# Side-chain edits in a nanobody against a UspA domain protein

The target was a UspA domain protein from Thermodesulfobacteriota.

Target sequence: MDTINMKMLVAFDGSENSFKAINYVGGVARNCAGCEIVLLYVERLPDKDLFSDDKSWKDQCEKNEHDITIKLTEARKKLVSMGVSEEEVEVEYFASCKSPFHETDVCSTGRSIGMDILRLREEGGYGTIVIGRRGVSKAEEFLFGSVSTKVVQSAVDCTVWVVS

Starting nanobody, numbered sequentially along the chain: QVQLVESGGGLVQAGGSLRLSCAASRPRLVAPGVAWFRRAPGKEREFVAAINLSEGTTYYADSVKGRFTISRDHAKNTVSLQMNSLRPEDTAVYYCAIDFDFTGDLGAERFTYWGQGTRVTVSA

In silico complex, binder last:
Amino acid sequence: MDTINMKMLVAFDGSENSFKAINYVGGVARNCAGCEIVLLYVERLPDKDLFSDDKSWKDQCEKNEHDITIKLTEARKKLVSMGVSEEEVEVEYFASCKSPFHETDVCSTGRSIGMDILRLREEGGYGTIVIGRRGVSKAEEFLFGSVSTKVVQSAVDCTVWVVS
Amino acid sequence: QVQLVESGGGLVQAGGSLRLSCAASRPRLVAPGVAWFRRAPGKEREFVAAINLSEGTTYYADSVKGRFTISRDHAKNTVSLQMNSLRPEDTAVYYCAIDFDFTGDLGAERFTYWGQGTRVTVSA
Repeated sequence: MDTINMKMLVAFDGSENSFKAINYVGGVARNCAGCEIVLLYVERLPDKDLFSDDKSWKDQCEKNEHDITIKLTEARKKLVSMGVSEEEVEVEYFASCKSPFHETDVCSTGRSIGMDILRLREEGGYGTIVIGRRGVSKAEEFLFGSVSTKVVQSAVDCTVWVVS
Repeated sequence: QVQLVESGGGLVQAGGSLRLSCAASRPRLVAPGVAWFRRAPGKEREFVAAINLSEGTTYYADSVKGRFTISRDHAKNTVSLQMNSLRPEDTAVYYCAIDFDFTGDLGAERFTYWGQGTRVTVSA
């Protein structure tokens, strides 16, 4: 009887609900020495069919990465400002397998963000997954299903926090 | 918790070229500011080059402008320093460093994680 796994994987998509999740995590973790936090963005690319050419699509992909990187940095700063140790908060970007910029064998197929989160939880040995109840858009949830529902239904050997 | 690893150092004759690389121990890590610093024997650490990975903006010390190029390899999530027209005064240990809150401030105190360094020796 000795260890509670204090590693937290916090799914972040730049939405207001993701920032609410950041606030909750900061409130809990600031009193938790040794709580490691990873902020995780799982990339979902814009639909290529909505663009007139490859260049305009790639430009949008690059802009989206830029915009989310700013928000990830802001979220990290928020946690540190709330009292979480700077060296205990890291930020990760999980690229799409279809990315025009990233070449990696371990990538998101785009089929299920929830399953991507669960895979990364297992790979990294996280004891807790933190997710916001709603994602960036209702249209995305209608087409692909709720990320939080998928994670809660399929999680094993970990704790899931759903922040509304 | 992040370790940075420099590579590509070595011995080269004046006028030659070397390419240094900096990789993080966490391949998915997001780090908006990456810089190279160097320390020559008996001197303090000095700025060489930096890149803002969010904007692509690059910064260079006057002593290396036109000879050195800092660039990002998106696929490998690494940052490289191409060093051309090397001079004996470029002899130093070269360190990479990252700043999670990079705003263009090039002071060494702004950078949170540092590599162990890679030695570059330029012979006459």

All structures and changes in binding described here were predicted by computer, and none was measured in the laboratory.

1. The first edit, F100W, enlarged an aromatic side chain in the nanobody's CDR3. The starting design, which served as the parent, could not be placed reliably on the target, so the partners of F100 were unknown. The new design ranked worse and was set aside. Its placement was also uncertain, leaving no contacts to explain the result.

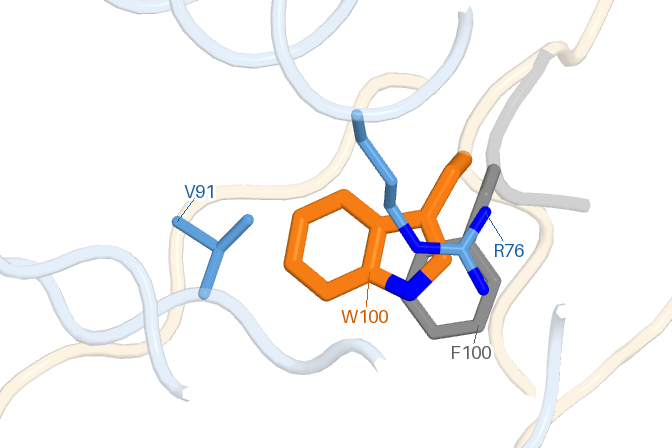
F100W is shown near target R76 and V91, with the old side chain in gray, the new one in orange and target residues in blue. In every panel, a dashed line is a polar contact in that particular model; the text counts only contacts that most of the models share.

2. P32A replaced a CDR1 proline whose contacts were likewise unknown. The modelled interaction got weaker, and no dependable binding mode emerged. Proline restricts the backbone, so alanine may have loosened the loop.

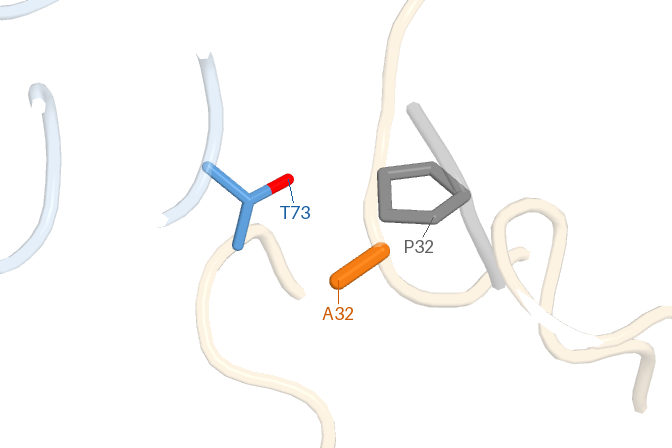
P32A is shown with target T73.

3. In CDR3, T112Y exchanged a small polar residue with no assignable partners for a large aromatic one. Predicted affinity was lower. The nanobody's position remained unresolved, and so did the cause.

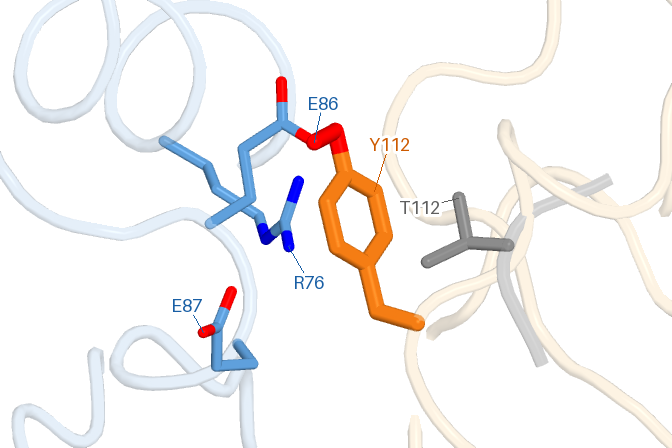
T112Y is shown with target R76, E86 and E87.

4. F100E put an acid in place of the CDR3 phenylalanine, whose contacts were still undefined. This edit was predicted to diminish binding and gave no trustworthy complex. Both a larger ring and a negative charge had now fared worse, suggesting a preference for a hydrophobic side chain of about phenylalanine's size.

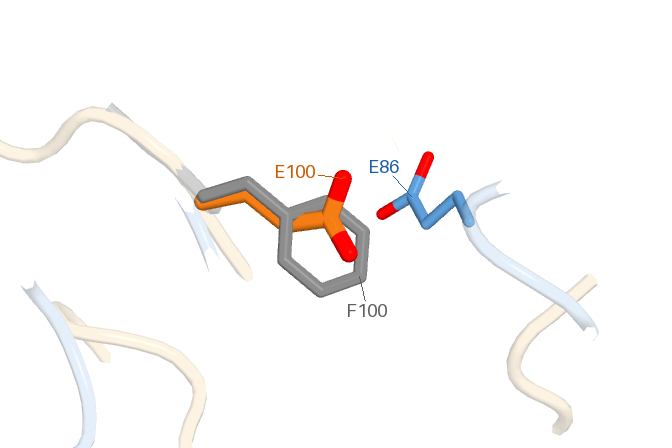
F100E is shown with target E86, with the parent laid onto the new design's pose.

5. L29S swapped a CDR1 leucine, which had no established partner, for a small polar serine. The design ranked worse than the parent. Loss of hydrophobic bulk may have mattered, but there was no reliable interface against which to check this.

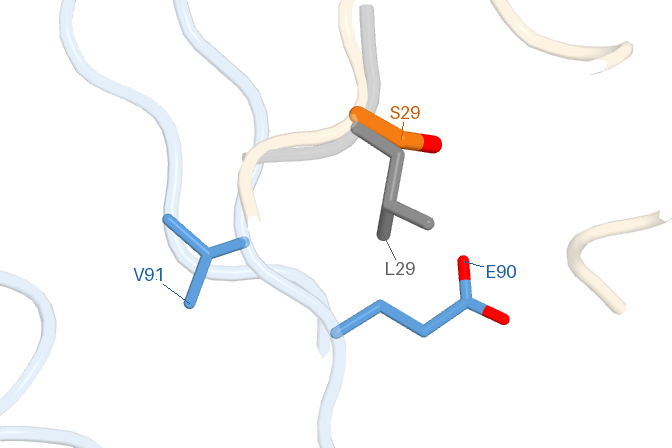
L29S is shown with target E90 and V91.

6. R28K kept a positive charge in CDR1 while replacing an arginine of undetermined contacts. The modelled interaction weakened, and the docking stayed uncertain. Charge alone was apparently not enough at this position.

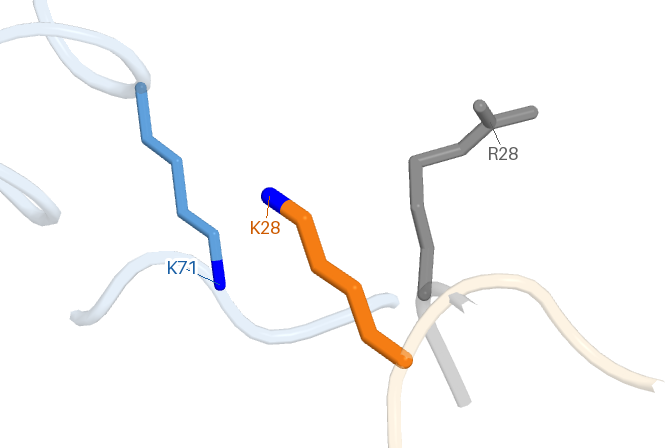
R28K is shown with target K71, with the parent superimposed on the new design's pose.

7. L29A trimmed the CDR1 leucine, still without known partners, to a methyl side chain. Predicted affinity fell, so the starting design remained the parent. No contacts could be assigned, but alanine and serine together suggested that the problem lay in losing the leucine more than in adding polarity.

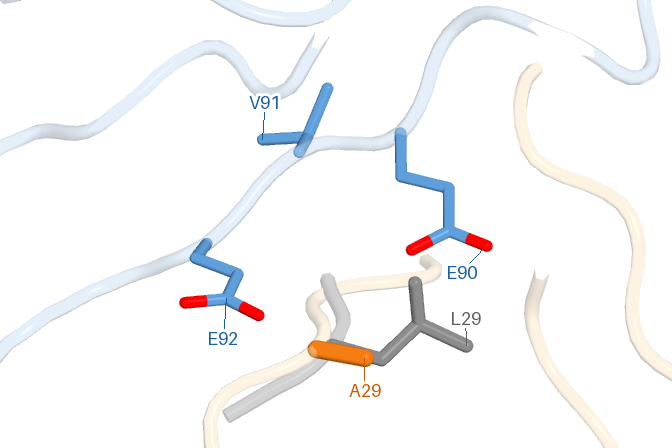
L29A is shown with target E90, V91 and E92.

8. In CDR2, S54I replaced a serine of unknown contacts with a branched hydrophobic residue. The design ranked far better and became the parent. The nanobody now took up a well-defined position, with I54 resting against target H66, T69 and I70. These residues lie along one face of a helix and offer nonpolar surface that isoleucine can cover much better than serine. This packing probably helped anchor the complex.

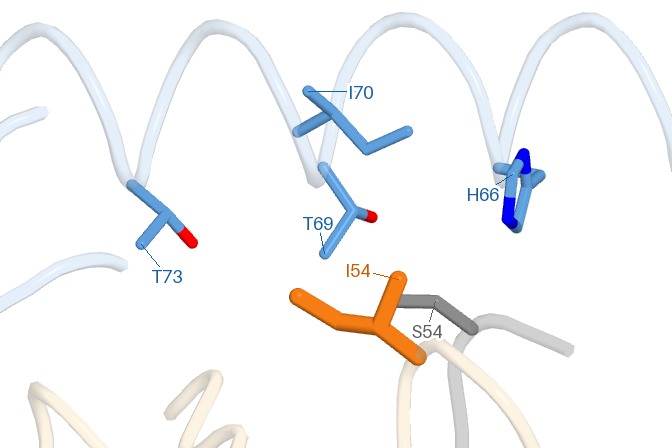
S54I is shown with target H66, T69, I70 and T73.

9. L29I changed the branching of the CDR1 leucine, which lay against target E90 in the new parent. The modelled interaction got far weaker, and the nanobody lost its defined placement. Isoleucine matches leucine in size but branches next to the backbone. Taken with the serine and alanine designs, this suggested that the loop needed leucine's particular shape.

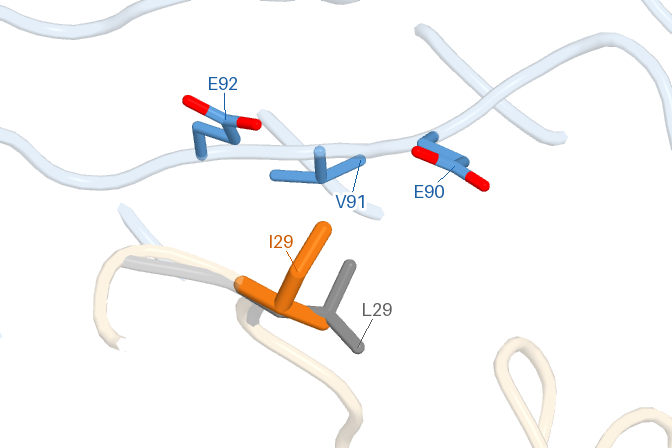
L29I is shown with target E90, V91 and E92.

10. Y113T shortened a CDR3 residue that hydrogen-bonded to target E90 and to the backbone of target E87. Predicted affinity was far lower, and the complex could no longer be modelled reliably. Threonine also carries a hydroxyl, but it probably lacked the reach to make the same bonds.

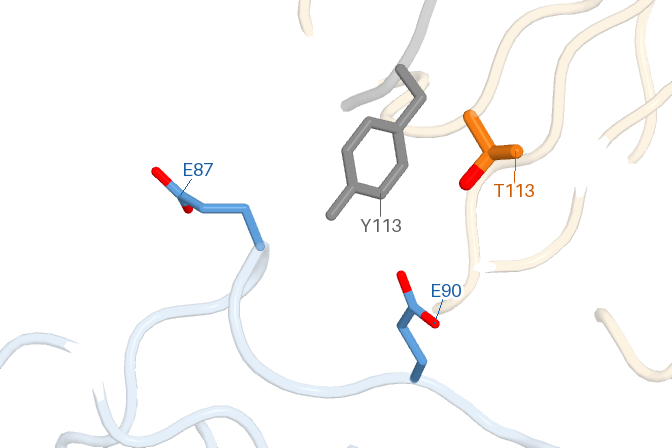
Y113T is shown with target E87 and E90.

11. F100W was made in the parent carrying I54, where the CDR3 phenylalanine packed against target R76. The edit was predicted to diminish binding greatly, and it left the nanobody's orientation uncertain. An aromatic ring can sit favorably against arginine, but the larger indole may not have fitted. Tryptophan had now ranked below phenylalanine in two backgrounds.

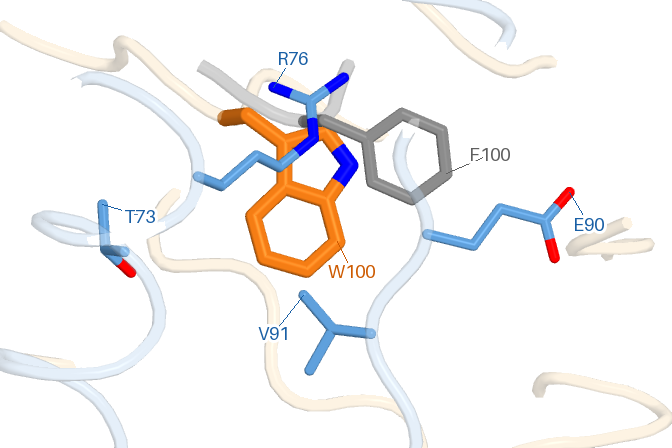
F100W is shown with target T73, R76, E90 and V91.

12. D99T removed a negative charge from a CDR3 position that made no persistent contact with the target. The modelled interaction got stronger, and the edit was carried forward alongside S54I. T99 had no lasting partner either, but nearby nanobody residue D101 switched its salt bridge from target R76 to K77 and no longer sat close to the like charge of target E86. The benefit may therefore have been indirect, through a loop adjustment that eased repulsion.

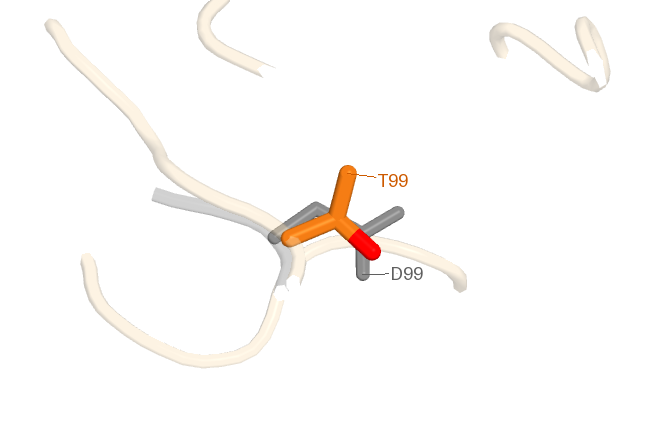
D99T is shown with no target residue close enough to be drawn.

13. R28L put a nonpolar side chain in place of the CDR1 arginine. In the parent, R28 lay across target E92, Y93 and F94, formed a salt bridge with E92 and shared a backbone hydrogen bond with Y93. The design ranked far worse and had no dependable binding mode. Leucine offers hydrocarbon surface but cannot pair with glutamate, which plausibly explains part of the loss.

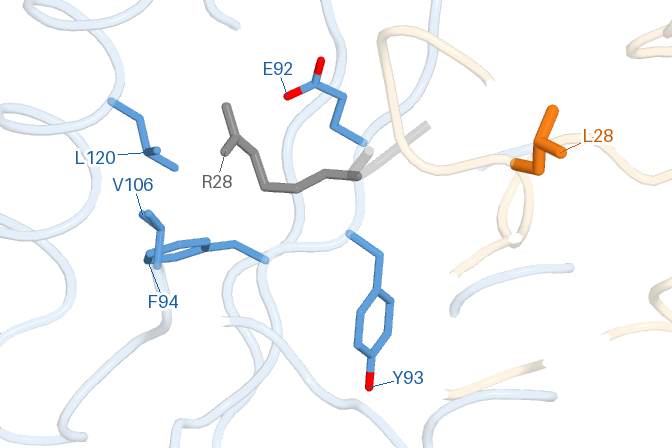
R28L is laid onto the parent's pose, with target E92, Y93, F94, V106 and L120 drawn.

14. R28V replaced the same arginine, with its salt bridge and packing along target E92 to F94, by a short branched residue. Predicted affinity dropped sharply, and no new contacts could be trusted. Lysine had also ranked worse in the starting background, so the position seemed to need arginine's combination of length and a broad, charged guanidinium group.

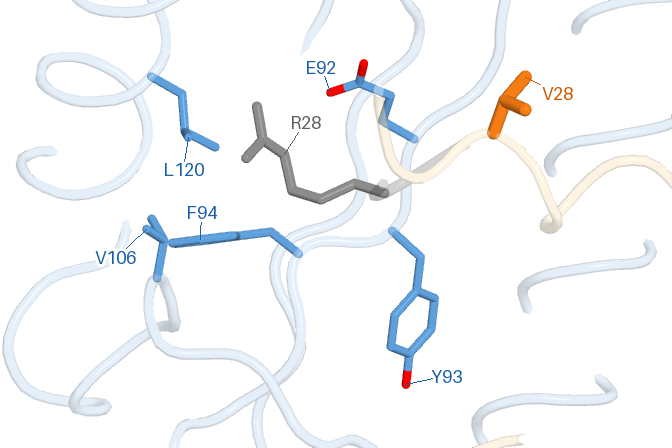
R28V is superimposed on the parent's pose, beside target E92, Y93, F94, V106 and L120.

15. A108P introduced proline at a CDR3 position where alanine did not consistently touch the target. The edit was predicted to boost binding, and this design became the parent. P108 made no stable contact itself, but several changed elsewhere. Nanobody Q1 gained a backbone hydrogen bond with target E87, R28 gained a salt bridge with target E123, and Y113 came to pack against target E90. Meanwhile, E90 lost its salt bridge with nanobody R26 and its packing with L29. Proline may have stiffened CDR3 in a shape that seated the nanobody better overall.

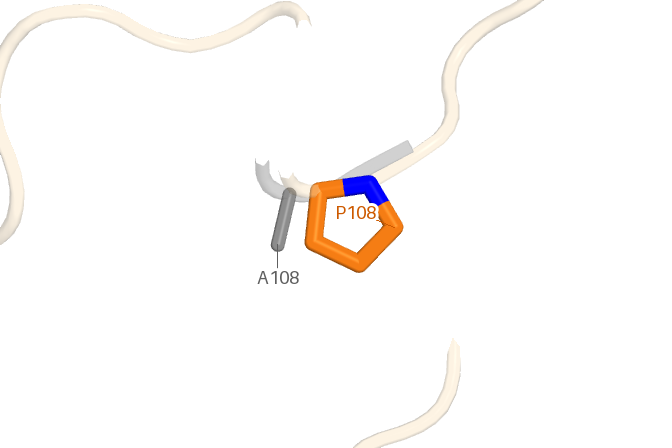
A108P is shown without target residues, as none lies near enough.

16. V30L lengthened a CDR1 residue that packed against target V91, E92 and Y93 and shared a backbone hydrogen bond with V91. The design ranked worse, and the parent was retained. L30 kept that bond and the packing with V91 and Y93, but touched target T69 in place of E92. Valine favors extended backbones and may have fitted this target strand better than the longer leucine.

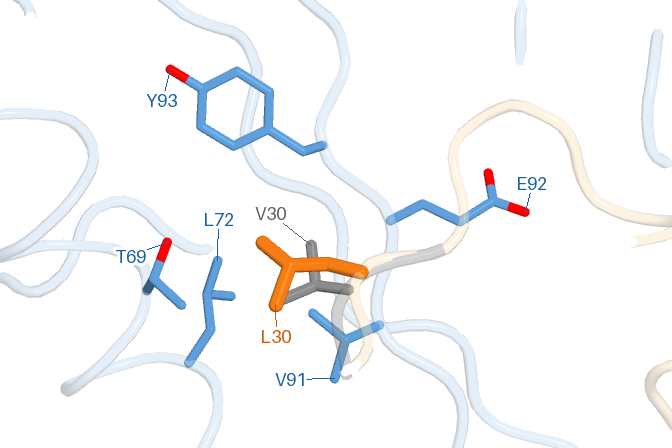
V30L is shown with target T69, L72, V91, E92 and Y93.

17. Y113R placed a positive charge in CDR3 where tyrosine had packed against target E87 and E90, hydrogen-bonding to the backbone of the former and also to the latter. The modelled interaction became far weaker. R113 formed a salt bridge with E90, but the tyrosine's contacts disappeared, as did the hydrogen bonds from the backbone of nanobody Q1 to both glutamates. As threonine had also fared poorly, the ring probably mattered both for packing and for positioning the hydroxyl.

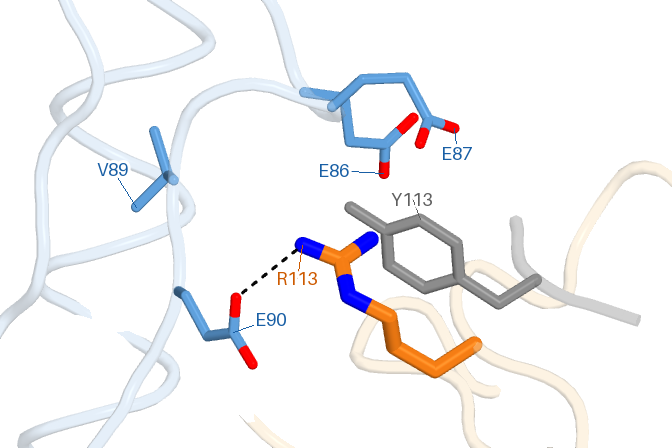
Y113R is shown with target E86, E87, V89 and E90.

The best design overall was design 15, which carried S54I, D99T and A108P. It ranked far better than the start and had a confidently predicted interface.

Final sequence: QVQLVESGGGLVQAGGSLRLSCAASRPRLVAPGVAWFRRAPGKEREFVAAINLIEGTTYYADSVKGRFTISRDHAKNTVSLQMNSLRPEDTAVYYCAITFDFTGDLGPERFTYWGQGTRVTVSA

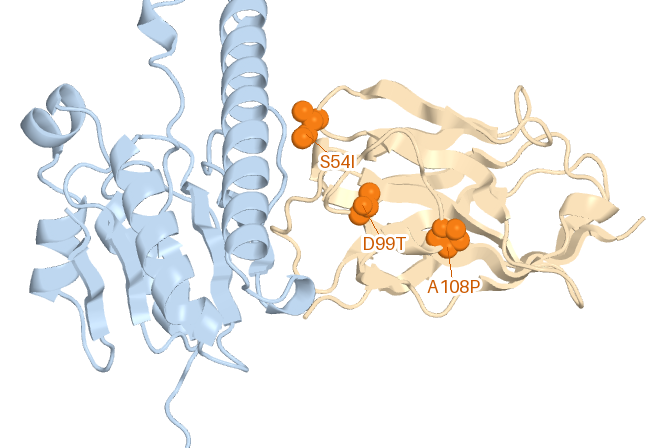
The whole final complex is shown with the target in pale blue, the nanobody in pale orange and the side chains that differ from the start as orange spheres.

Against this target, the predictions favor a binder that combines a hydrophobic anchor on the helix with a close fit along the acidic strand. Isoleucine at nanobody position 54 supplies the anchor, against target H66, T69 and I70. In CDR1, they favor arginine at 28 to pair with target E92 and E123, leucine at 29, possibly for loop shape, and a compact valine at 30 beside target V91 to Y93. In CDR3, they favor phenylalanine at 100 against target R76 and tyrosine at 113 against target E87 and E90, with indirect support from a neutral threonine at 99 and proline at 108. Nanobody Q1, V2 and R26 also met the acidic stretch, while H74 and A75 engaged the target loop from F101 to E103, although none of these was varied.

The edits to avoid are those that remove the arginine at 28, shrink or rebranch the leucine at 29, enlarge residue 30 or 100, or give up the tyrosine at 113. P32A, F100E and T112Y also ranked worse, though only the starting background was examined. Even on this glutamate-rich surface, a new salt bridge was not predicted to make up for lost packing and hydrogen bonds.